Q: A glutamate on one of the target's loops is ringed by antibody side chains. What holds it? The target is the desulfoferrodoxin ferrous iron-binding domain-containing protein from Methanosphaera, and the binder is an antibody Fv.

Target: MVDFDFTNIIQCKNSGNVMELIYPGPTVDVNHVNIVEAKTEGEGEAKHLPVITRVDDGYTVKVGDIEHPMDEDHYIAVIEIIADGQVHKQYLKPGDKPEATFKIPEAENITAREFCTKHGLWQV

Starting design: VH: QVQLVQSGAEVKKPGASVKVSCKAFGYTFNEYAIHWVRQAPGQGLEWVGWILPYNGKTNYAQKFQGRVTMTRDTSISTAYMELSRLRSDDTAVYYCARPEYDDYYFDIWGQGTMVTVSS VL: DIQMTQSPSSVSASVGDRVTIACRASESIDDFLNWYQQRPGKAPQLLIYAANKLQSGVPSRFSGSGSGTDFTLTINSLQPEDFATYYCQQSDSDPTTFGGGTKLEIK

Co-folded model of the target and the binder:
Amino acid sequence: MVDFDFTNIIQCKNSGNVMELIYPGPTVDVNHVNIVEAKTEGEGEAKHLPVITRVDDGYTVKVGDIEHPMDEDHYIAVIEIIADGQVHKQYLKPGDKPEATFKIPEAENITAREFCTKHGLWQV
Amino acid sequence: QVQLVQSGAEVKKPGASVKVSCKAFGYTFNEYAIHWVRQAPGQGLEWVGWILPYNGKTNYAQKFQGRVTMTRDTSISTAYMELSRLRSDDTAVYYCARPEYDDYYFDIWGQGTMVTVSS
Amino acid sequence: DIQMTQSPSSVSASVGDRVTIACRASESIDDFLNWYQQRPGKAPQLLIYAANKLQSGVPSRFSGSGSGTDFTLTINSLQPEDFATYYCQQSDSDPTTFGGGTKLEIK
């Protein structure tokens, strides 16, 4: 039996690459990676905290209550919604609107998160 | 033209309070934090705290916790910093500063407000 | 809190000289390191952000380098207006913190 924790976001200390953990090995190598902690408040919360809105056939997540910029050197790279043991994601590019709509069933417990290329991982 | 304009110099006695204002021009006040940074005569820069005009949330350096209060009035695009129970070592120039968008480096600074605390 | 250590605390130099100022963080701050210039009686002015990116309007004789914990500000061919105090600042985590400053004096 394999227990996967694929909701973790990790970052390589040397390269800065941000990755999703699909399967943890025997030991966590804290010398080479950080587990990225999602922010839920702070100076940047107006532009970074995801705003979840229920729509007819799913959820729309926008980033944030004040619209985040989508510039080449500063943008939201991914929006995710986590519900019922599934991670749904929308990758974004500079110039895209910082929002995503996910066609999923209504769920009682959902988490939305996003990764900003400069300001890291934020969630509600 | 984006700028921050601060209130004038203050002279206070120990134990009093001072309230410094910082009025923003040329940008949407609610979209950026306002930081306060002070500098004692001949000394370096010391961060005091920030306020989010968006919702009024604040974060203070531990050294000032319990003595500083930051507020804002969004209708006039103005942030305030009040420091209470003043001591002589609170004598400093107090700056308000705006970070570049969501980045935490300060590209816009107020002109500074000298607060002198003397007995 | 992340401690920022600048060295040297002061340096004397002549117009035309090349000057290097160091800044060390107590833990990794990636490239979230900024440099400010402050002339006497004036507010600080941003020179460099993200360790090596030159703020608009700043002369190209200024440059920044480094990542992680060790950073350098270099001024090539000093001009009279460059005699000022220089501060580094980490913007990686709350609370943001400043180095102690480096005073650049005319020889």

A: That is target Glu43, numbering each chain sequentially, with no antibody scheme. Heavy His35 hydrogen-bonds to it, while heavy Ala33, Trp50, Leu52 and Tyr104 lie against it. All structures and binding effects here are a model's informed guesses, not measurements.

Q: In the first round, what does heavy p.Glu31Asp + p.Pro99Leu do to affinity?

A: It sharply reduces predicted affinity, so the start remains the reference, the design to beat. Heavy Glu31 makes a backbone hydrogen bond with target Lys47 and rests on target Ile66, while heavy Pro99 grazes target Glu43. The variant cannot be placed reliably, and neither substitution can be blamed alone.

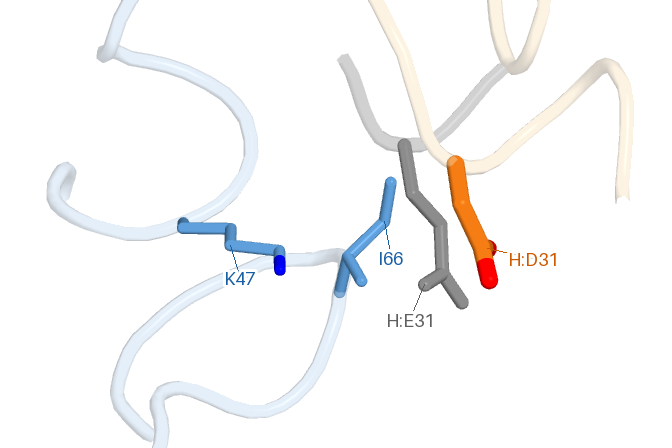
Heavy p.Glu31Asp, with the old side chain gray, the new one orange, and target Lys47 and Ile66 blue. These views use one predicted model apiece and draw its polar contacts as dashes; the text goes by what most predictions agree on, which may be fewer bonds.

Q: Which binds more tightly, heavy p.Lys57Tyr or the reference?

A: The reference, by a wide predicted margin. Heavy Lys57 forms salt bridges with target Glu41 and Glu45. The variant has no dependable pose, but a neutral tyrosine plausibly cannot replace a positive charge between two carboxylates.

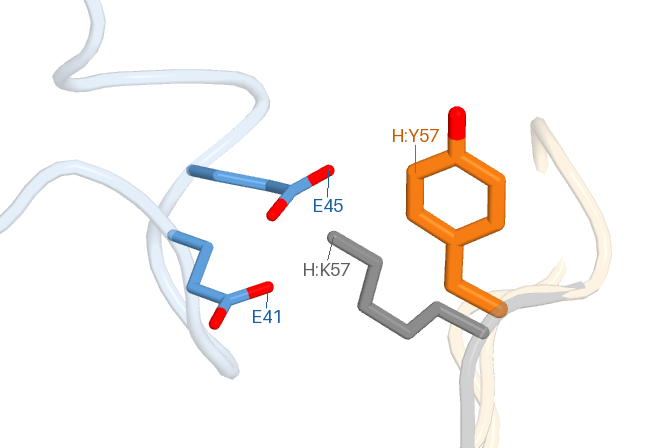
Heavy p.Lys57Tyr laid onto the earlier design's pose, beside target Glu41 and Glu45.

Q: What's the binding outcome of heavy p.Tyr101Gln?

A: No meaningful shift is predicted, and the tyrosine stays. Its ring lies against target Lys47, Pro69 and His74, whereas glutamine makes a backbone hydrogen bond with target His119. The new bond may offset the lost packing.

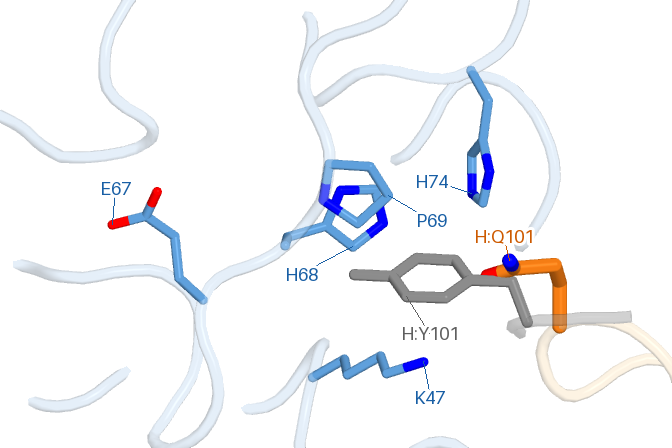
Heavy p.Tyr101Gln with target Lys47, Glu67, His68, Pro69 and His74.

Q: Is heavy p.Trp50Arg a gain, a loss or neutral?

A: A predicted loss. Heavy Trp50 covers target Gly42 and Glu43, and with arginine the binding position becomes uncertain. A positive charge might seem suited to this acidic loop, but a broad, flat ring probably fits better over the backbone that glycine leaves exposed.

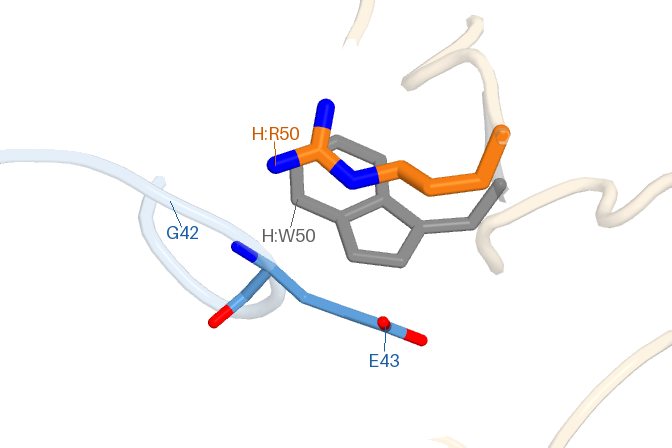
Heavy p.Trp50Arg with target Gly42 and Glu43.

Q: What does light p.Thr96Lys do to affinity?

A: It raises predicted affinity, and this variant becomes the reference. Light Thr96 has no consistent target contact, but the longer, positive lysine reaches target Glu43 and forms a salt bridge, the likely source of the gain. Heavy-chain contacts also adjust: heavy Tyr101 leaves target His74 and gains a backbone hydrogen bond with target Lys47, while heavy Asp102 picks up target His68 and His74.

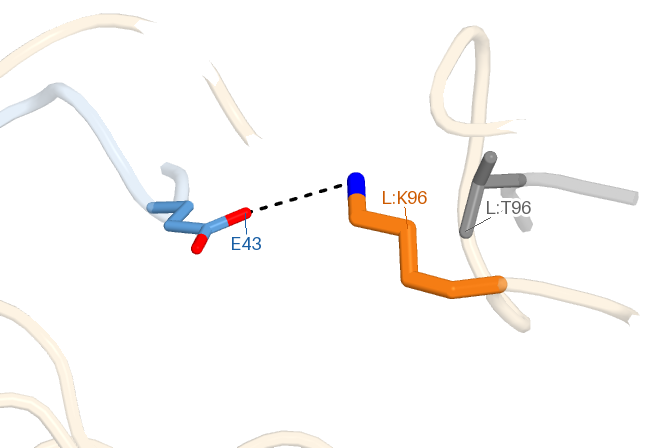
Light p.Thr96Lys with target Glu43.

Q: Compare heavy p.Glu100Asp + p.Asp102Ala with that reference. Which binds more tightly?

A: The variant is predicted to, so both substitutions carry forward. Heavy position 100 has no stable contact either way. Heavy Asp102 hydrogen-bonds to target His48, His68, His74 and His119, whereas alanine only brushes target Pro69, His74 and His119. Heavy Tyr104 moves from target Glu43 to His74 and Lys118, and heavy Asp103 loses its salt bridge with target Lys118 and approaches target Glu43.

These contacts do not readily explain a gain. Burying the aspartate may cost more than its hydrogen bonds repay, but neither substitution is tested alone.

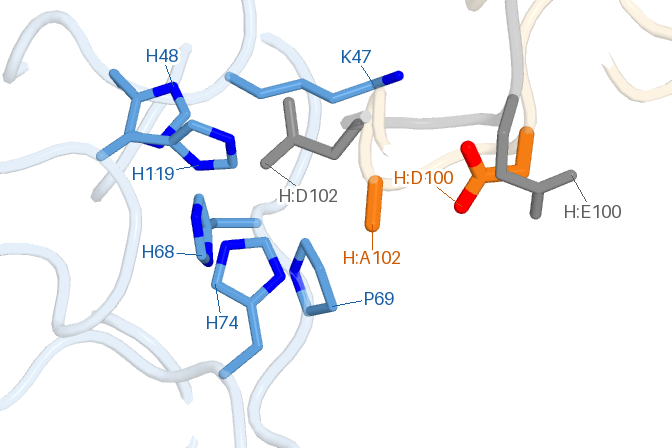
Heavy p.Glu100Asp + p.Asp102Ala with target Lys47, His48, His68, Pro69, His74 and His119.

Q: What's the outcome for heavy p.Ala102Gly + p.Asp103Ser?

A: A reduction in predicted binding. Heavy Gly102 trades alanine's faint contacts for a backbone hydrogen bond with target His119. Heavy Ser103 bonds to target Lys118, where aspartate sits against the like charge of target Glu43. That looks helpful, but heavy Glu31 and Tyr101 lose their backbone bonds with target Lys47. Glycine may loosen the loop, though the two effects cannot be separated.

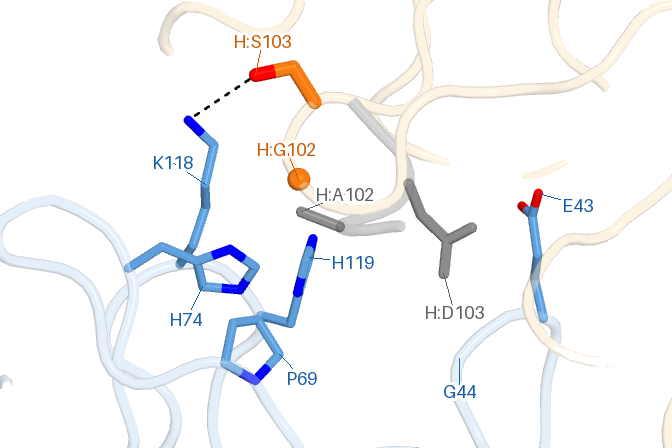
Heavy p.Ala102Gly + p.Asp103Ser with target Glu43, Gly44, Pro69, His74, Lys118 and His119.

Q: How would you label heavy p.Tyr101Ile: gain, loss or neutral?

A: A loss, as modelled. Isoleucine keeps the packing and backbone bond with target Lys47, but gives up tyrosine's contact with target Pro69 and its hydrogen bond to the backbone of target Glu67. A new salt bridge from heavy Asp103 to target Lys47 apparently does not compensate. Since glutamine is tolerated in an earlier reference, the trouble may be isoleucine's short, branched, nonpolar shape.

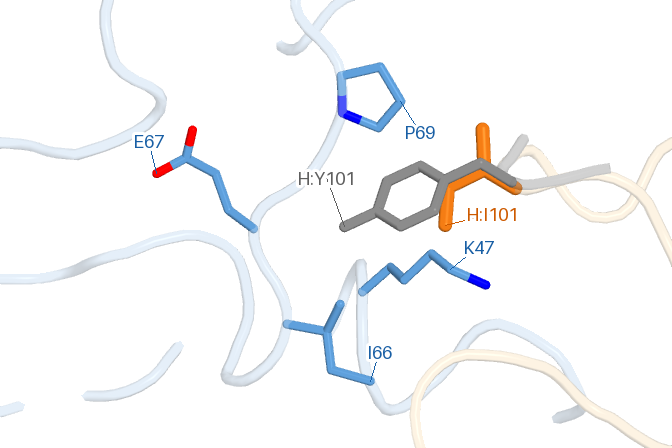
Heavy p.Tyr101Ile with target Lys47, Ile66, Glu67 and Pro69.

Q: What does heavy p.Asp103Leu do to affinity?

A: It leaves predicted affinity about the same, and the reference stands. Both side chains lie against target Glu43. Leucine removes the meeting of two negative charges, so either that repulsion is mild or a greasy group beside a carboxylate has its own cost.

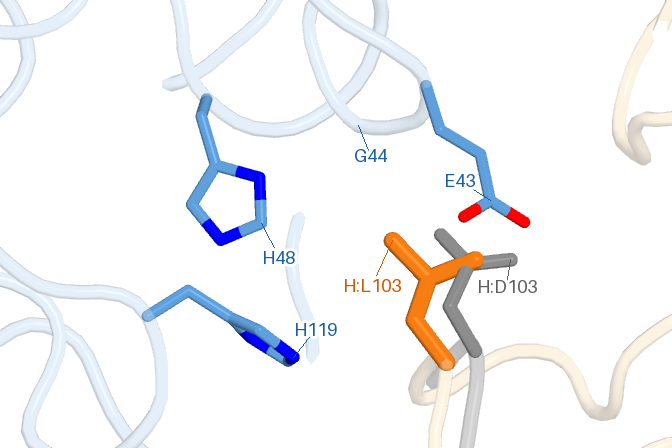
Heavy p.Asp103Leu with target Glu43, Gly44, His48 and His119.

Q: Between heavy p.Leu52Tyr and the reference, which binds more tightly?

A: The reference is predicted to, by far. Heavy Leu52 nestles against target Glu43 and Glu45, whereas tyrosine meets target Ala46 instead. Light Phe32 also loses touch with target His119, suggesting that the larger ring disturbs how the antibody sits.

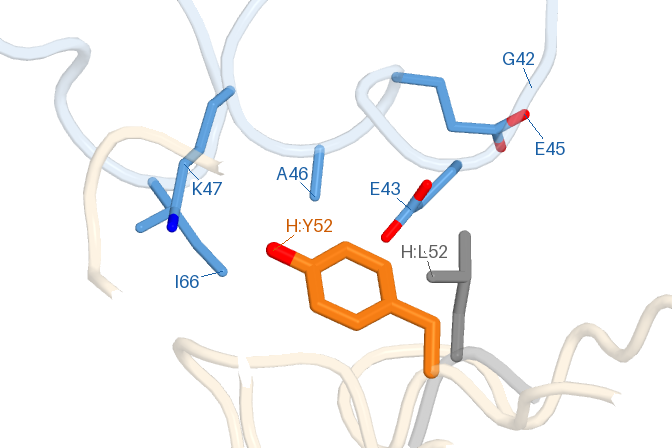
Heavy p.Leu52Tyr with target Gly42, Glu43, Glu45, Ala46, Lys47 and Ile66.

Q: What's the binding outcome of heavy p.Leu52Ile?

A: A predicted reduction. Isoleucine still touches target Glu43 and Glu45, but nearby heavy Tyr54 loses its hydrogen bond to target Asp65. Branching closer to the backbone may nudge the binder's loop, so shape seems to matter here as well as size.

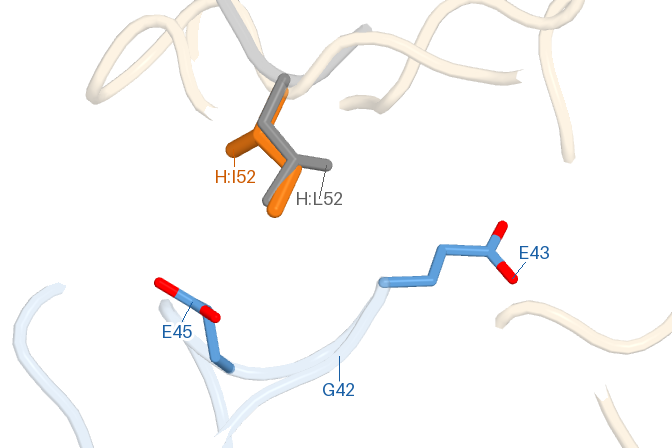
Heavy p.Leu52Ile with target Gly42, Glu43 and Glu45.

Q: Gain, loss or neutral for heavy p.Glu31Asp + light p.Lys96Thr?

A: A computed loss. Heavy Asp31 keeps glutamate's contacts with target Lys47 and Ile66, while light Thr96 gives up the salt bridge to target Glu43. The reversion is the likelier cause, because that lysine helps when introduced alone.

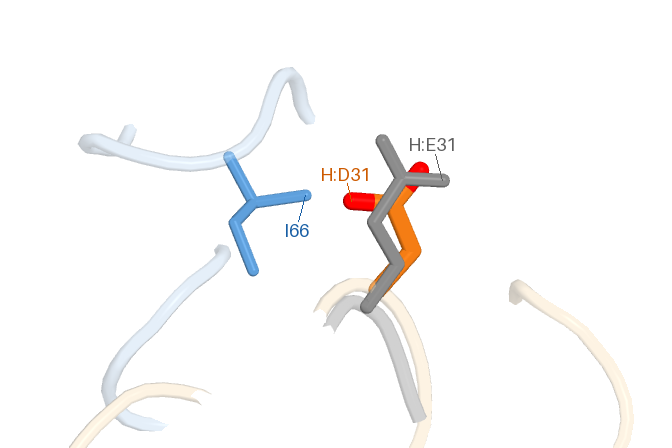
Heavy p.Glu31Asp with target Ile66.

Q: How does heavy p.Ala33Tyr + light p.Phe32Gln affect affinity?

A: It greatly lowers predicted affinity. Heavy Ala33 just grazes target Glu43, and tyrosine there bonds to the backbone of target Gly44. However, heavy His35 loses its bond to target Glu43, and heavy Trp50 comes off target Gly42. Light Phe32 rests on target Lys118 and His119, while glutamine scarcely reaches the lysine. Crowding in one place and lost packing in the other could both contribute.

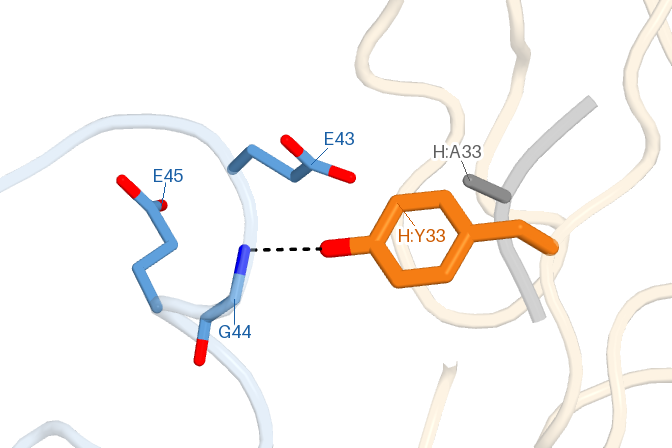
Heavy p.Ala33Tyr with target Glu43, Gly44 and Glu45.

Q: If heavy p.Lys57Tyr is made in the current reference, which of the two binds more tightly?

A: The reference, in the prediction. This time the variant has a readable pose: tyrosine still leans on target Glu45, but the salt bridges to target Glu41 and Glu45 are gone. That supports the inference that this position needs its charge.

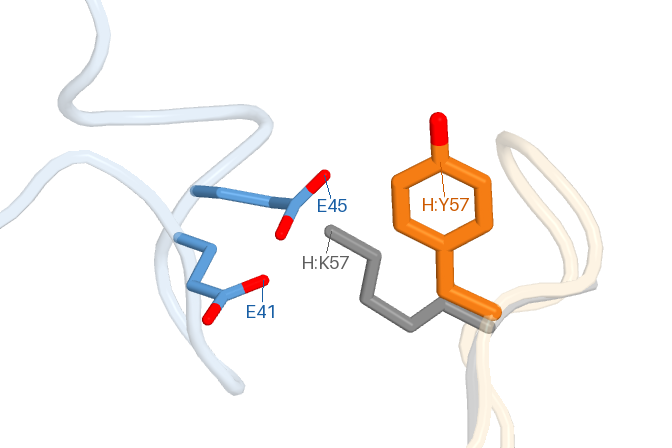
Heavy p.Lys57Tyr with target Glu41 and Glu45.

Q: What's the outcome of the round with heavy p.Pro99Thr?

A: An improvement in predicted binding, making this the new reference. Proline and threonine both merely skim target Glu43, so the effect looks indirect. Heavy Asp100 gains a salt bridge with target Lys47, and heavy Tyr101 settles against target Gly44 and Ala46, although backbone hydrogen bonds with target Lys47 and Glu67 are lost. Removing proline's rigid ring may let this loop, CDR-H3, find a better fit.

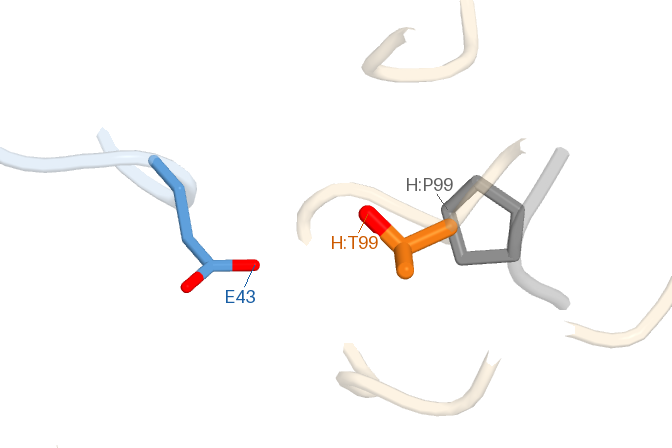
Heavy p.Pro99Thr with target Glu43.

Q: Does heavy p.Tyr101Trp count as gain, loss or neutral?

A: A large predicted loss. Tyrosine fits against target Gly44, Ala46, Lys47 and Ile66, while tryptophan lies against target Glu43, Gly44 and Lys47. Heavy Asp100 loses its salt bridge, and heavy Ala102 lifts off target Lys47 and Pro69. The bulkier ring probably displaces its neighbours.

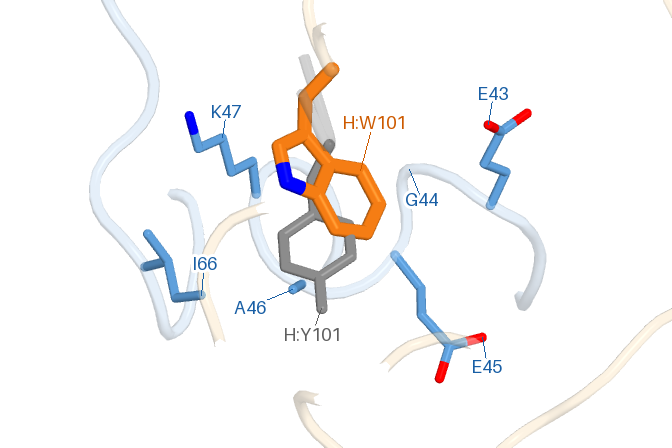
Heavy p.Tyr101Trp with target Glu43, Gly44, Glu45, Ala46, Lys47 and Ile66.

Q: Which design comes out best overall?

A: The one carrying light p.Thr96Lys and heavy p.Pro99Thr + p.Glu100Asp + p.Asp102Ala. It is predicted to bind far better than the start, with a confidently modelled interface.

Final design: VH: QVQLVQSGAEVKKPGASVKVSCKAFGYTFNEYAIHWVRQAPGQGLEWVGWILPYNGKTNYAQKFQGRVTMTRDTSISTAYMELSRLRSDDTAVYYCARTDYADYYFDIWGQGTMVTVSS VL: DIQMTQSPSSVSASVGDRVTIACRASESIDDFLNWYQQRPGKAPQLLIYAANKLQSGVPSRFSGSGSGTDFTLTINSLQPEDFATYYCQQSDSDPKTFGGGTKLEIK

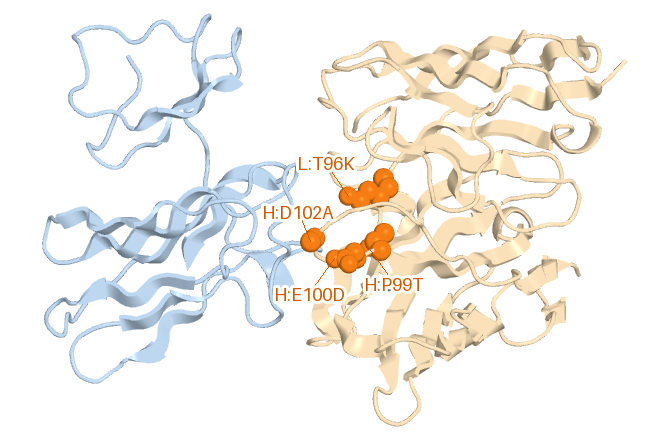
The whole final complex, with the target pale blue, the binder pale orange and the side chains that differ from the start as orange spheres.

Q: So what does this target want from a binder?

A: The predictions favor lysines facing its acidic loop: light Lys96 for target Glu43, and heavy Lys57 for target Glu41 and Glu45. They also favor close packing on that loop from the flat ring of heavy Trp50 and from leucine at heavy 52. Heavy Asn55 and Tyr54 add hydrogen bonds to target Glu45 and Asp65 respectively, and the rings of heavy Tyr104 and light Phe32 meet target His119, though none of these is tested alone.

In heavy CDR-H3, the favored combination is threonine at 99, aspartate at 100 to pair with target Lys47, tyrosine at 101, and a small alanine at 102 near the target's histidines. Heavy 103 accepts either aspartate or leucine.

The predictions argue against removing either lysine, putting arginine at heavy 50, or placing isoleucine or a bulkier aromatic side chain at heavy 52 or 101. A new hydrogen bond is no guarantee of a predicted gain when neighbouring contacts are lost to make it.